# Side-chain changes in a nanobody against a DUF1902 protein

The target is a DUF1902 domain-containing protein from Cyanophyceae.

Target sequence: MERVVKNVSMVNPHRYKVEAFWDQDAEVWIAQSEDVAGLVTESPTLEELTLKLKQMIPELLVANHLITPNTRQSITFELTTRREEYISVA

Starting nanobody, numbered sequentially along the chain: QVQLQESGGGLVQPGGSLRLSCAASGFTFSKYILSWVRQAPGEGREWVSYISGSGRFTYYADSVKGRFTIARDNVKNTLYLLMDSLKSDDTAVYYCARRSPGGVIVIDVSEYDVWGQGTQVTVSS

Predicted starting complex, target first:
């Protein structure tokens, strides 16, 4: 984990936790969060998913009246992923 | 033809239970995220719950969390909604809906491309 100490105050920033799971039948990553109300989305790749989350999280926090739009606030989220695969050994 | 058909609605007392079913045909069922969406009289459509193609991942609106259970049977091509602890606020027409591939927000009802005709659930004493 890379630590950045310059302009970051540790004034207790809440890190929004997002979990993503691979659904093999639909072939997408599904993202959900208990920390961001209403956050549910999916993407075929983690790269696309991360870009979506960067847009969705601030919009949902504004809609939930947790932040004010256009305040130049920094938001941190943590994405954890889980993918189960089965391997046949013949 | 791609079709979804709901059944199982009815009149129930507060605190009661119902199980809704949605029969699907005409498409590869397990490839699609499916949702239940409801519409109360005079209201817009409210997303209720979704389930992933495999059935392993689910998500619920806060208004039904802990009371409703979504499930699917990919062998029978059927989606279910088990509704427990029903309240008068749950009175609505319930629709099953198939999500369009490549959508952005699973709770956005405009991102669903196939809908059933709906089944009425009425909760009254």
């Amino acid at each position: 984990m890379e630590r950045v100490v310059k302009n970051v105050s540790m004034v207790n920033p809440h890190r929004y936790k997002v979990e993503a799971f691979w659904d093999q039948d639909a072939e997408v990553w599904i993202a959900q969060s208990e920390d961001v109300a209403g956050l549910v989305t999916e993407s075929p790749t983690l790269e696309e998913l991360t870009l979506k989350l960067k847009q969705m999280i601030p919009e949902l926090l504004v809609a939930n009246h947790l932040i004010t739009p256009n305040t130049r606030q920094s938001i941190t989220f943590e994405l954890t992923t889980r993918r189960e695969e089965y391997i046949s050994v013949a | 033809q791609v079709q979804l058909q709901e059944s199982g609605g009815g009149l129930v007392q507060p605190g009661g239970s119902l199980r809704l079913s949605c029969a699907a045909s005409g498409f590869t069922f397990s490839k699609y995220i499916l949702s239940w969406v409801r519409q109360a009289p005079g209201e817009g459509r409210e997303w209720v719950s979704y389930i992933s193609g495999s059935g392993r991942f689910t998500y619920y609106a806060d208004s039904v969390k802990g009371r409703f259970t979504i499930a699917r049977d990919n062998v029978k091509n059927t989606l279910y909604l088990l509704m427990d602890s029903l309240k008068s606020d749950d009175t609505a027409v319930y629709y099953c809906a198939r999500r369009s591939p490549g959508g952005v927000i699973v709770i956005d009802v405009s991102e669903y491309d196939v809908w059933g005709q709906g089944t009425q659930v009425t909760v009254s004493s």

All structures and binding outcomes described here are computed predictions, and none comes from an experiment.

## S52A

Alanine replaces the binder's S52, a CDR2 residue that rests against target D23 and hydrogen-bonds to it. Predicted binding is improved, and the variant becomes the incumbent, the design on which further changes are built. A52 keeps the packing without the hydrogen bond. Binder S54 also bonds to this aspartate, so the hydroxyl at 52 may not have repaid the cost of shedding its water.

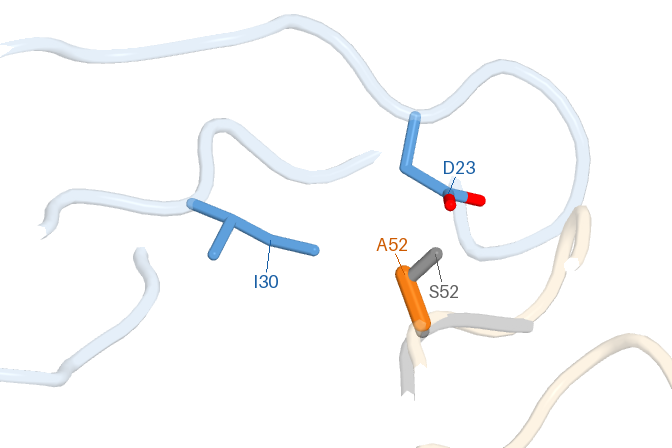
S52A beside target D23 and I30, with the old side chain gray, the new one orange and target residues blue. Here and below, any dashes link polar atoms that lie close in one sampled model; the description keeps to bonds found in a majority of the models.

## A52H

The binder's new A52, lying against target D23, changes to histidine. Computed binding goes down sharply, and alanine stays. The nanobody can no longer be placed reliably on the target, probably because an imidazole ring needs more room than this position offers.

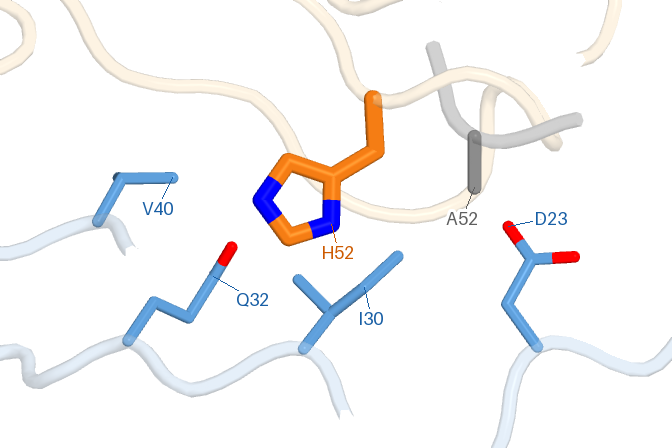
A52H with target D23, I30, Q32 and V40.

## G103A

In CDR3, binder G103 hydrogen-bonds through its backbone to target K52. With alanine here, the variant ranks lower and is set aside. A103 loses that bond and only grazes target T41, E42 and K52. Glycine may allow a backbone conformation that a methyl group disfavors.

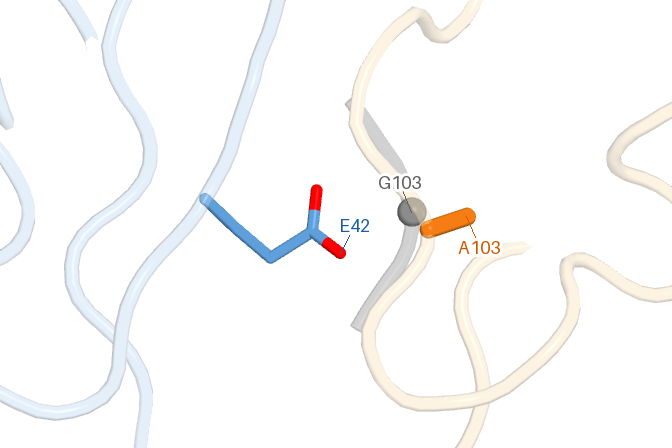
G103A next to target E42.

## S100A

Binder S100, a CDR3 residue with no persistent target contact, becomes alanine. Predicted binding is essentially unchanged, and the incumbent keeps serine. Alanine makes no lasting contact either, which suggests that the hydroxyl matters little to recognition.

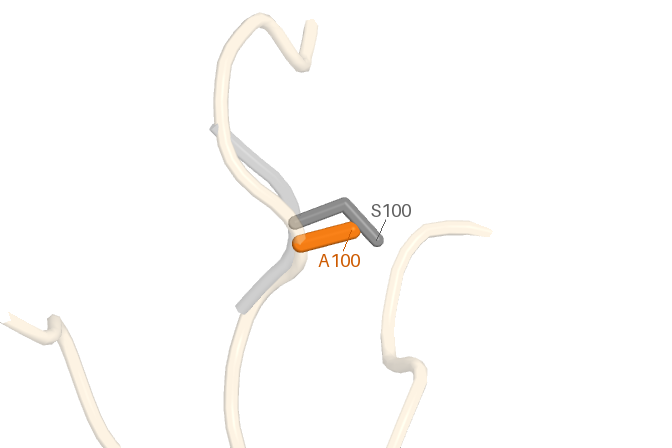
S100A, with no target residue near enough to be shown.

## Y50Q and S100H

Glutamine replaces binder Y50, which lies against target I30 and V40 and hydrogen-bonds to Q32, while histidine replaces the binder's unengaged S100. Predicted affinity is far lower, and neither change is kept. No dependable binding geometry emerges. Losing the aromatic cover over two hydrophobic residues is a plausible cause, although the histidine may also contribute.

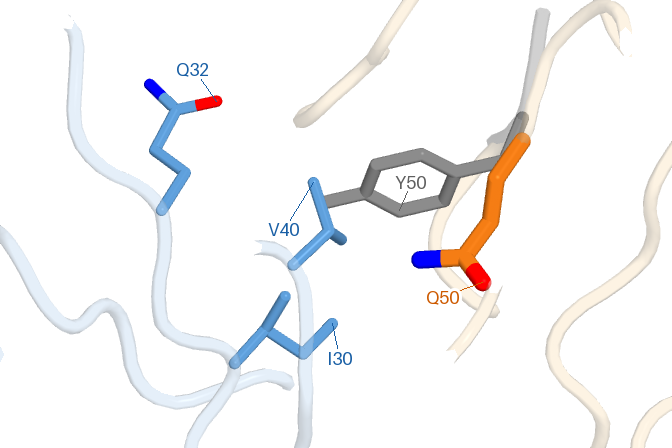
Y50Q with target I30, Q32 and V40.

## F57L

The ring of binder F57 meets target F21 and D23. Exchanging it for leucine is predicted to destabilize the complex severely, so phenylalanine remains. The resulting interface is too uncertain to describe. Leucine is also hydrophobic, so the site may need the flat shape or reach of the ring.

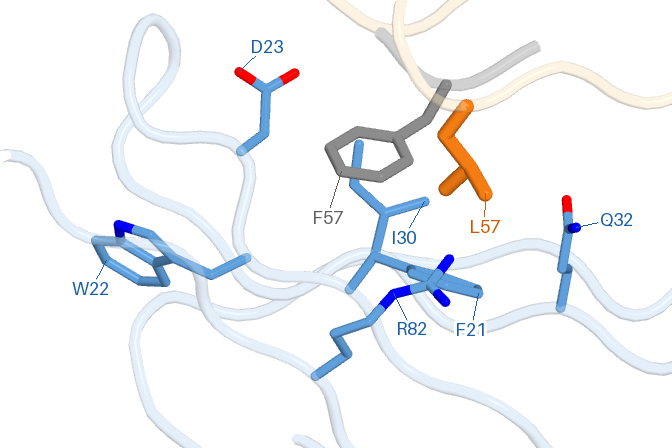
F57L among target residues including F21, D23, I30 and Q32.

## S54N

Asparagine takes the place of binder S54, which touches target D25 and hydrogen-bonds to D23 through both backbone and side chain. Predicted binding is greatly reduced, and the incumbent stands. No reliable arrangement of the complex is found. Asparagine can form hydrogen bonds too, but is probably too long to reproduce serine's close grip on the carboxylate.

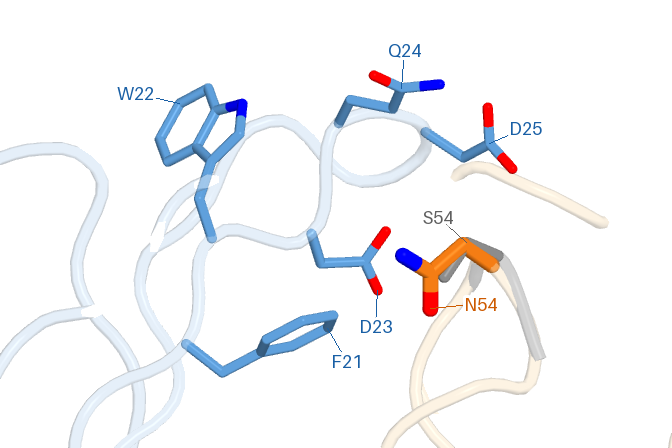
S54N beside the target stretch from F21 to D25.

## V104Y and E111D

Binder V104, which contacts target M56 and makes a backbone hydrogen bond to T41, becomes tyrosine. Binder E111, with no lasting target contact, becomes aspartate. Computed binding goes up substantially, and both changes enter the incumbent.

Y104 keeps the backbone bond to target T41 and adds one to K52. Its ring lies along the target's helical residues K52, Q55, M56 and E59, and it hydrogen-bonds to E59. Binder I105 now reaches target M56 and L60, although binder R99 comes close to the like charge of target K52. Broader coverage of the helix is the likely benefit, since D111 remains unengaged, but this variant does not separate the two changes.

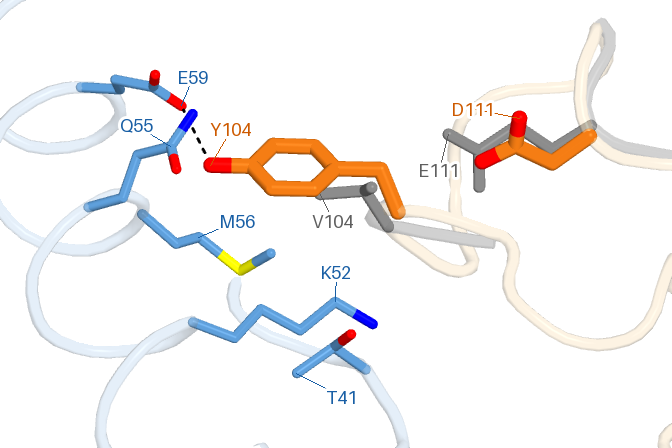
V104Y and E111D, with target T41, K52, Q55, M56 and E59.

## S30R and G53H

Arginine replaces binder S30, which sits against target D25, and histidine replaces binder G53, whose backbone bonds to target D23. The variant ranks far lower and is dropped. Its placement on the target is uncertain. Either larger side chain could crowd the target loop around D25, outweighing any attraction between arginine and the nearby acids.

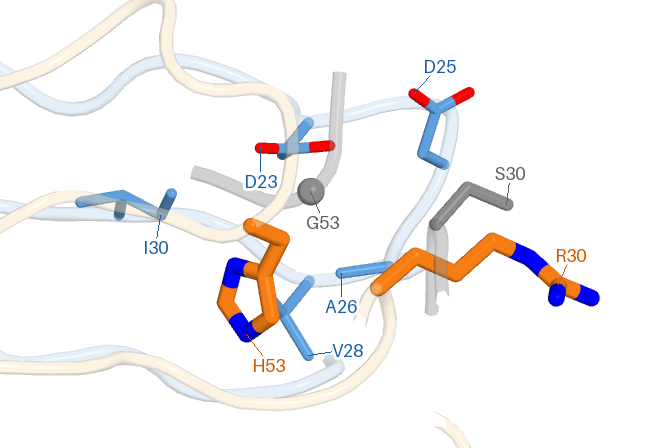
G53H and S30R with target D23, D25, A26, V28 and I30.

## G53L

Binder G53, with its backbone bond to target D23, now changes alone, to leucine. Predicted affinity is much lower, and glycine is retained. The modelled complex has no trustworthy geometry. One bulky residue here is thus enough to disrupt the prediction, probably by pushing CDR2 away from the target.

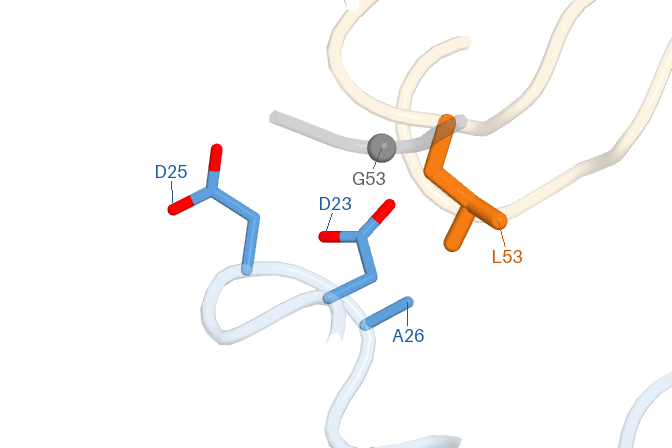
G53L facing target D23, D25 and A26.

## I33S

In CDR1, binder I33 presses against target E42. Changing it to serine is predicted to stabilize the complex, and this variant becomes the incumbent.

S33 hydrogen-bonds to target E42, and binder Y50 now does so too, giving up its contacts with target I30 and Q32. Binder F57 takes over packing against those residues, while binder A52 eases away from target D23. The carboxylate is probably better served by hydroxyl donors than by a hydrocarbon neighbor, though the repacking may share the credit.

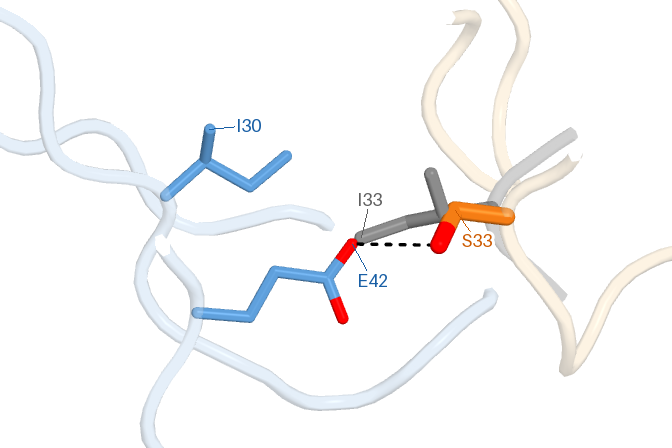
I33S with target I30 and E42.

## G53N

Asparagine is substituted for binder G53, which now only brushes target D23, D25 and A26. Computed binding goes down steeply, so the change is discarded. No convincing bound arrangement remains. A polar residue fares as leucine did, pointing to size or backbone geometry more than polarity.

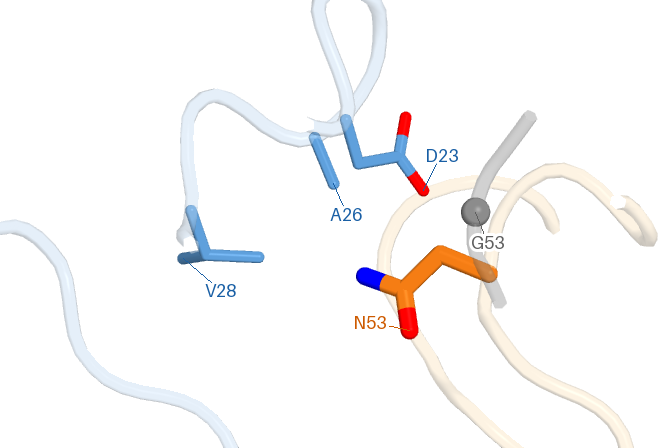
G53N near target D23, A26 and V28.

## K31A

Binder K31, the salt-bridge partner of target E27, is shortened to alanine. The variant ranks about level with the incumbent, which keeps lysine. A31 makes only glancing contact with target D25 and A26, and binder I107 leaves target G38. The lost salt bridge seems to contribute little, as is common where water competes for the charges.

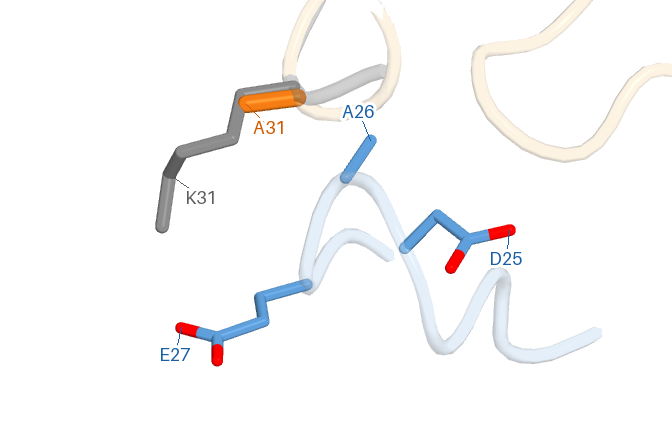
K31A alongside target D25, A26 and E27.

## R99K and I107M

Lysine replaces binder R99, which packs and forms a salt bridge with target E42 while lying near target K52. Methionine replaces binder I107, which touches target G38. Predicted binding is reduced, and neither change carries forward.

K99 still pairs with target E42, and M107 still meets target G38. Binder F57 shifts from target Q32 and V40 to D23, while binder Y59 gains contact with target Q32 and binder V106 with target T41. These contacts do not clearly explain the decline or assign it to either change.

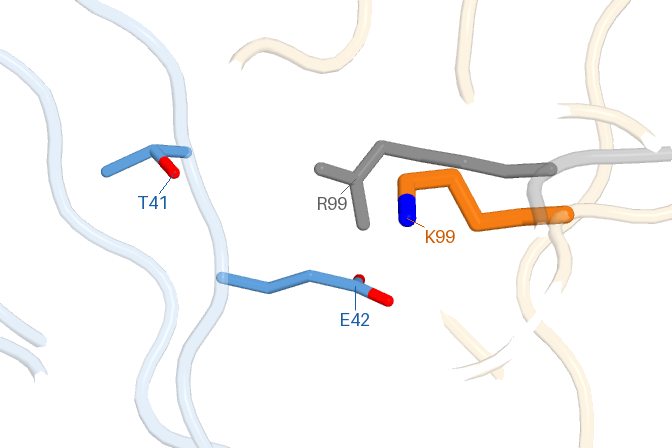
R99K with target T41 and E42.

## A52S and Y104S

Serine replaces both binder A52, now in faint contact with target D23 and I30, and binder Y104, which covers the target helix and bonds to T41 and E59. Predicted affinity is lower, leaving the incumbent in place.

Binder S52 regains its hydrogen bond to target D23, but S104 keeps only the backbone bond to target T41. Binder Y50 gains packing against target E42, and binder I107 loses target G38. The missing helix contacts are a likely cause, though serine at 52 also ranked below alanine when compared alone.

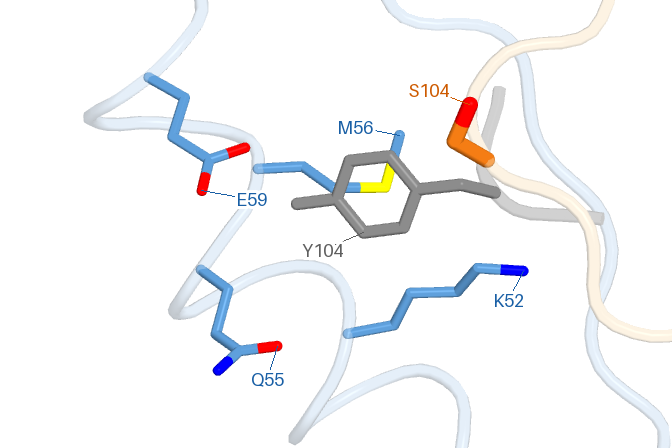
Y104S opposite target K52, Q55, M56 and E59.

## G53A

Binder G53, skimming target D23, D25 and A26, gains a methyl group as alanine. Computed binding stays about the same, and the incumbent retains glycine. A53 settles against target A26, but binder S30 loses target D25 and binder K31 loses its salt bridge to target E27. A methyl group apparently fits where larger groups do not, with the gains and losses perhaps cancelling.

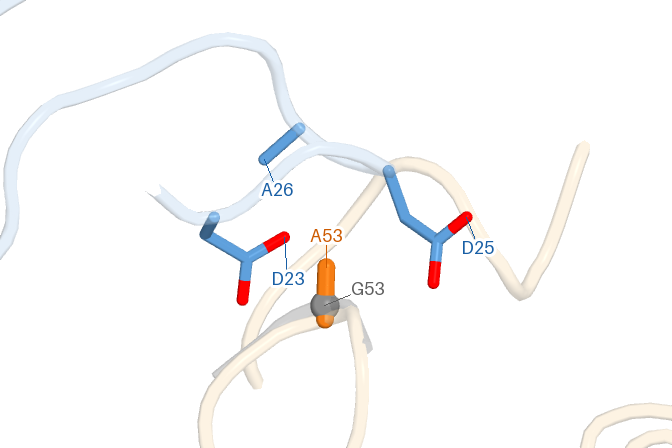
G53A beside target D23, D25 and A26.

## S33T and Y50R

Binder S33 and Y50, both hydrogen-bonded to target E42, become threonine and arginine, respectively. The pair is predicted to destabilize the complex strongly and is rejected.

T33 bonds to and packs against target E42, whereas R50 bonds to target Q32 instead of pairing with the acid. Binder A52 gains target I30, binder F57 trades target Q32 and V40 for D23, and binder R99 loses its packing on target E42. Either change might disturb this close-fitting cluster, although both variants lacking Y50 rank far lower.

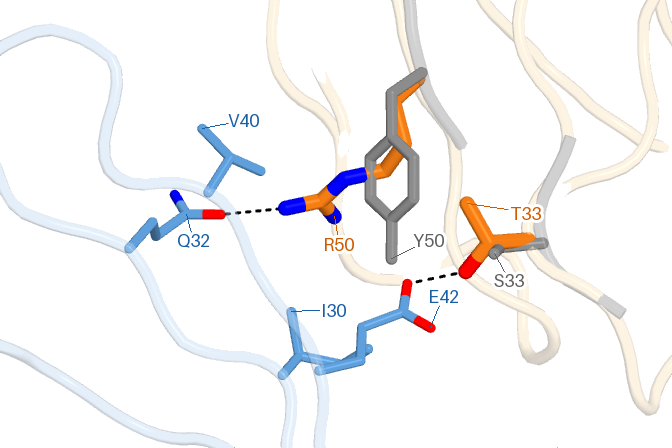
Y50R and S33T with target I30, Q32, V40 and E42.

## The design with I33S, S52A, V104Y and E111D

The best design overall carries these four changes and ranks far higher than the starting nanobody, with a confidently predicted interface.

Final sequence: QVQLQESGGGLVQPGGSLRLSCAASGFTFSKYSLSWVRQAPGEGREWVSYIAGSGRFTYYADSVKGRFTIARDNVKNTLYLLMDSLKSDDTAVYYCARRSPGGYIVIDVSDYDVWGQGTQVTVSS

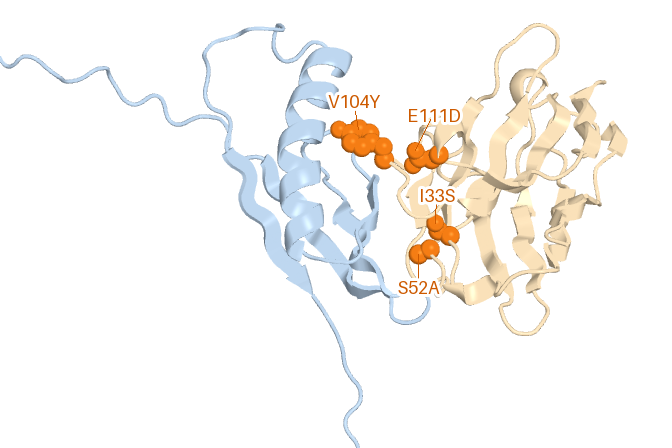
The final complex, with the target pale blue, the binder pale orange and side chains that differ from the start as orange spheres.

## What this target wants from a binder

Along the target helix, the predictions favor tyrosine at binder position 104, offering a broad ring and a hydrogen bond to target E59, with hydrophobic I105 beside it. Backbone bonds from binder G103, Y104 and V106 hold CDR3 to target K52, T41 and V40, and glycine is preferred to alanine at 103.

Around target E42, they favor polar partners: the hydroxyls of binder S33 and Y50 and the charge of R99. Nearby, the binder's aromatic F57 covers target I30, Q32 and V40. Facing target D23 and the loop that follows it, small binder residues are preferred, with alanine at 52, glycine or alanine at 53 and serine at 54.

Binder positions 31 and 100 accept alanine with little predicted effect. The changes to avoid are bulky side chains at binder positions 52 to 54, leucine at 57 and, on the less direct evidence of paired changes, loss of the tyrosines at 50 and 104.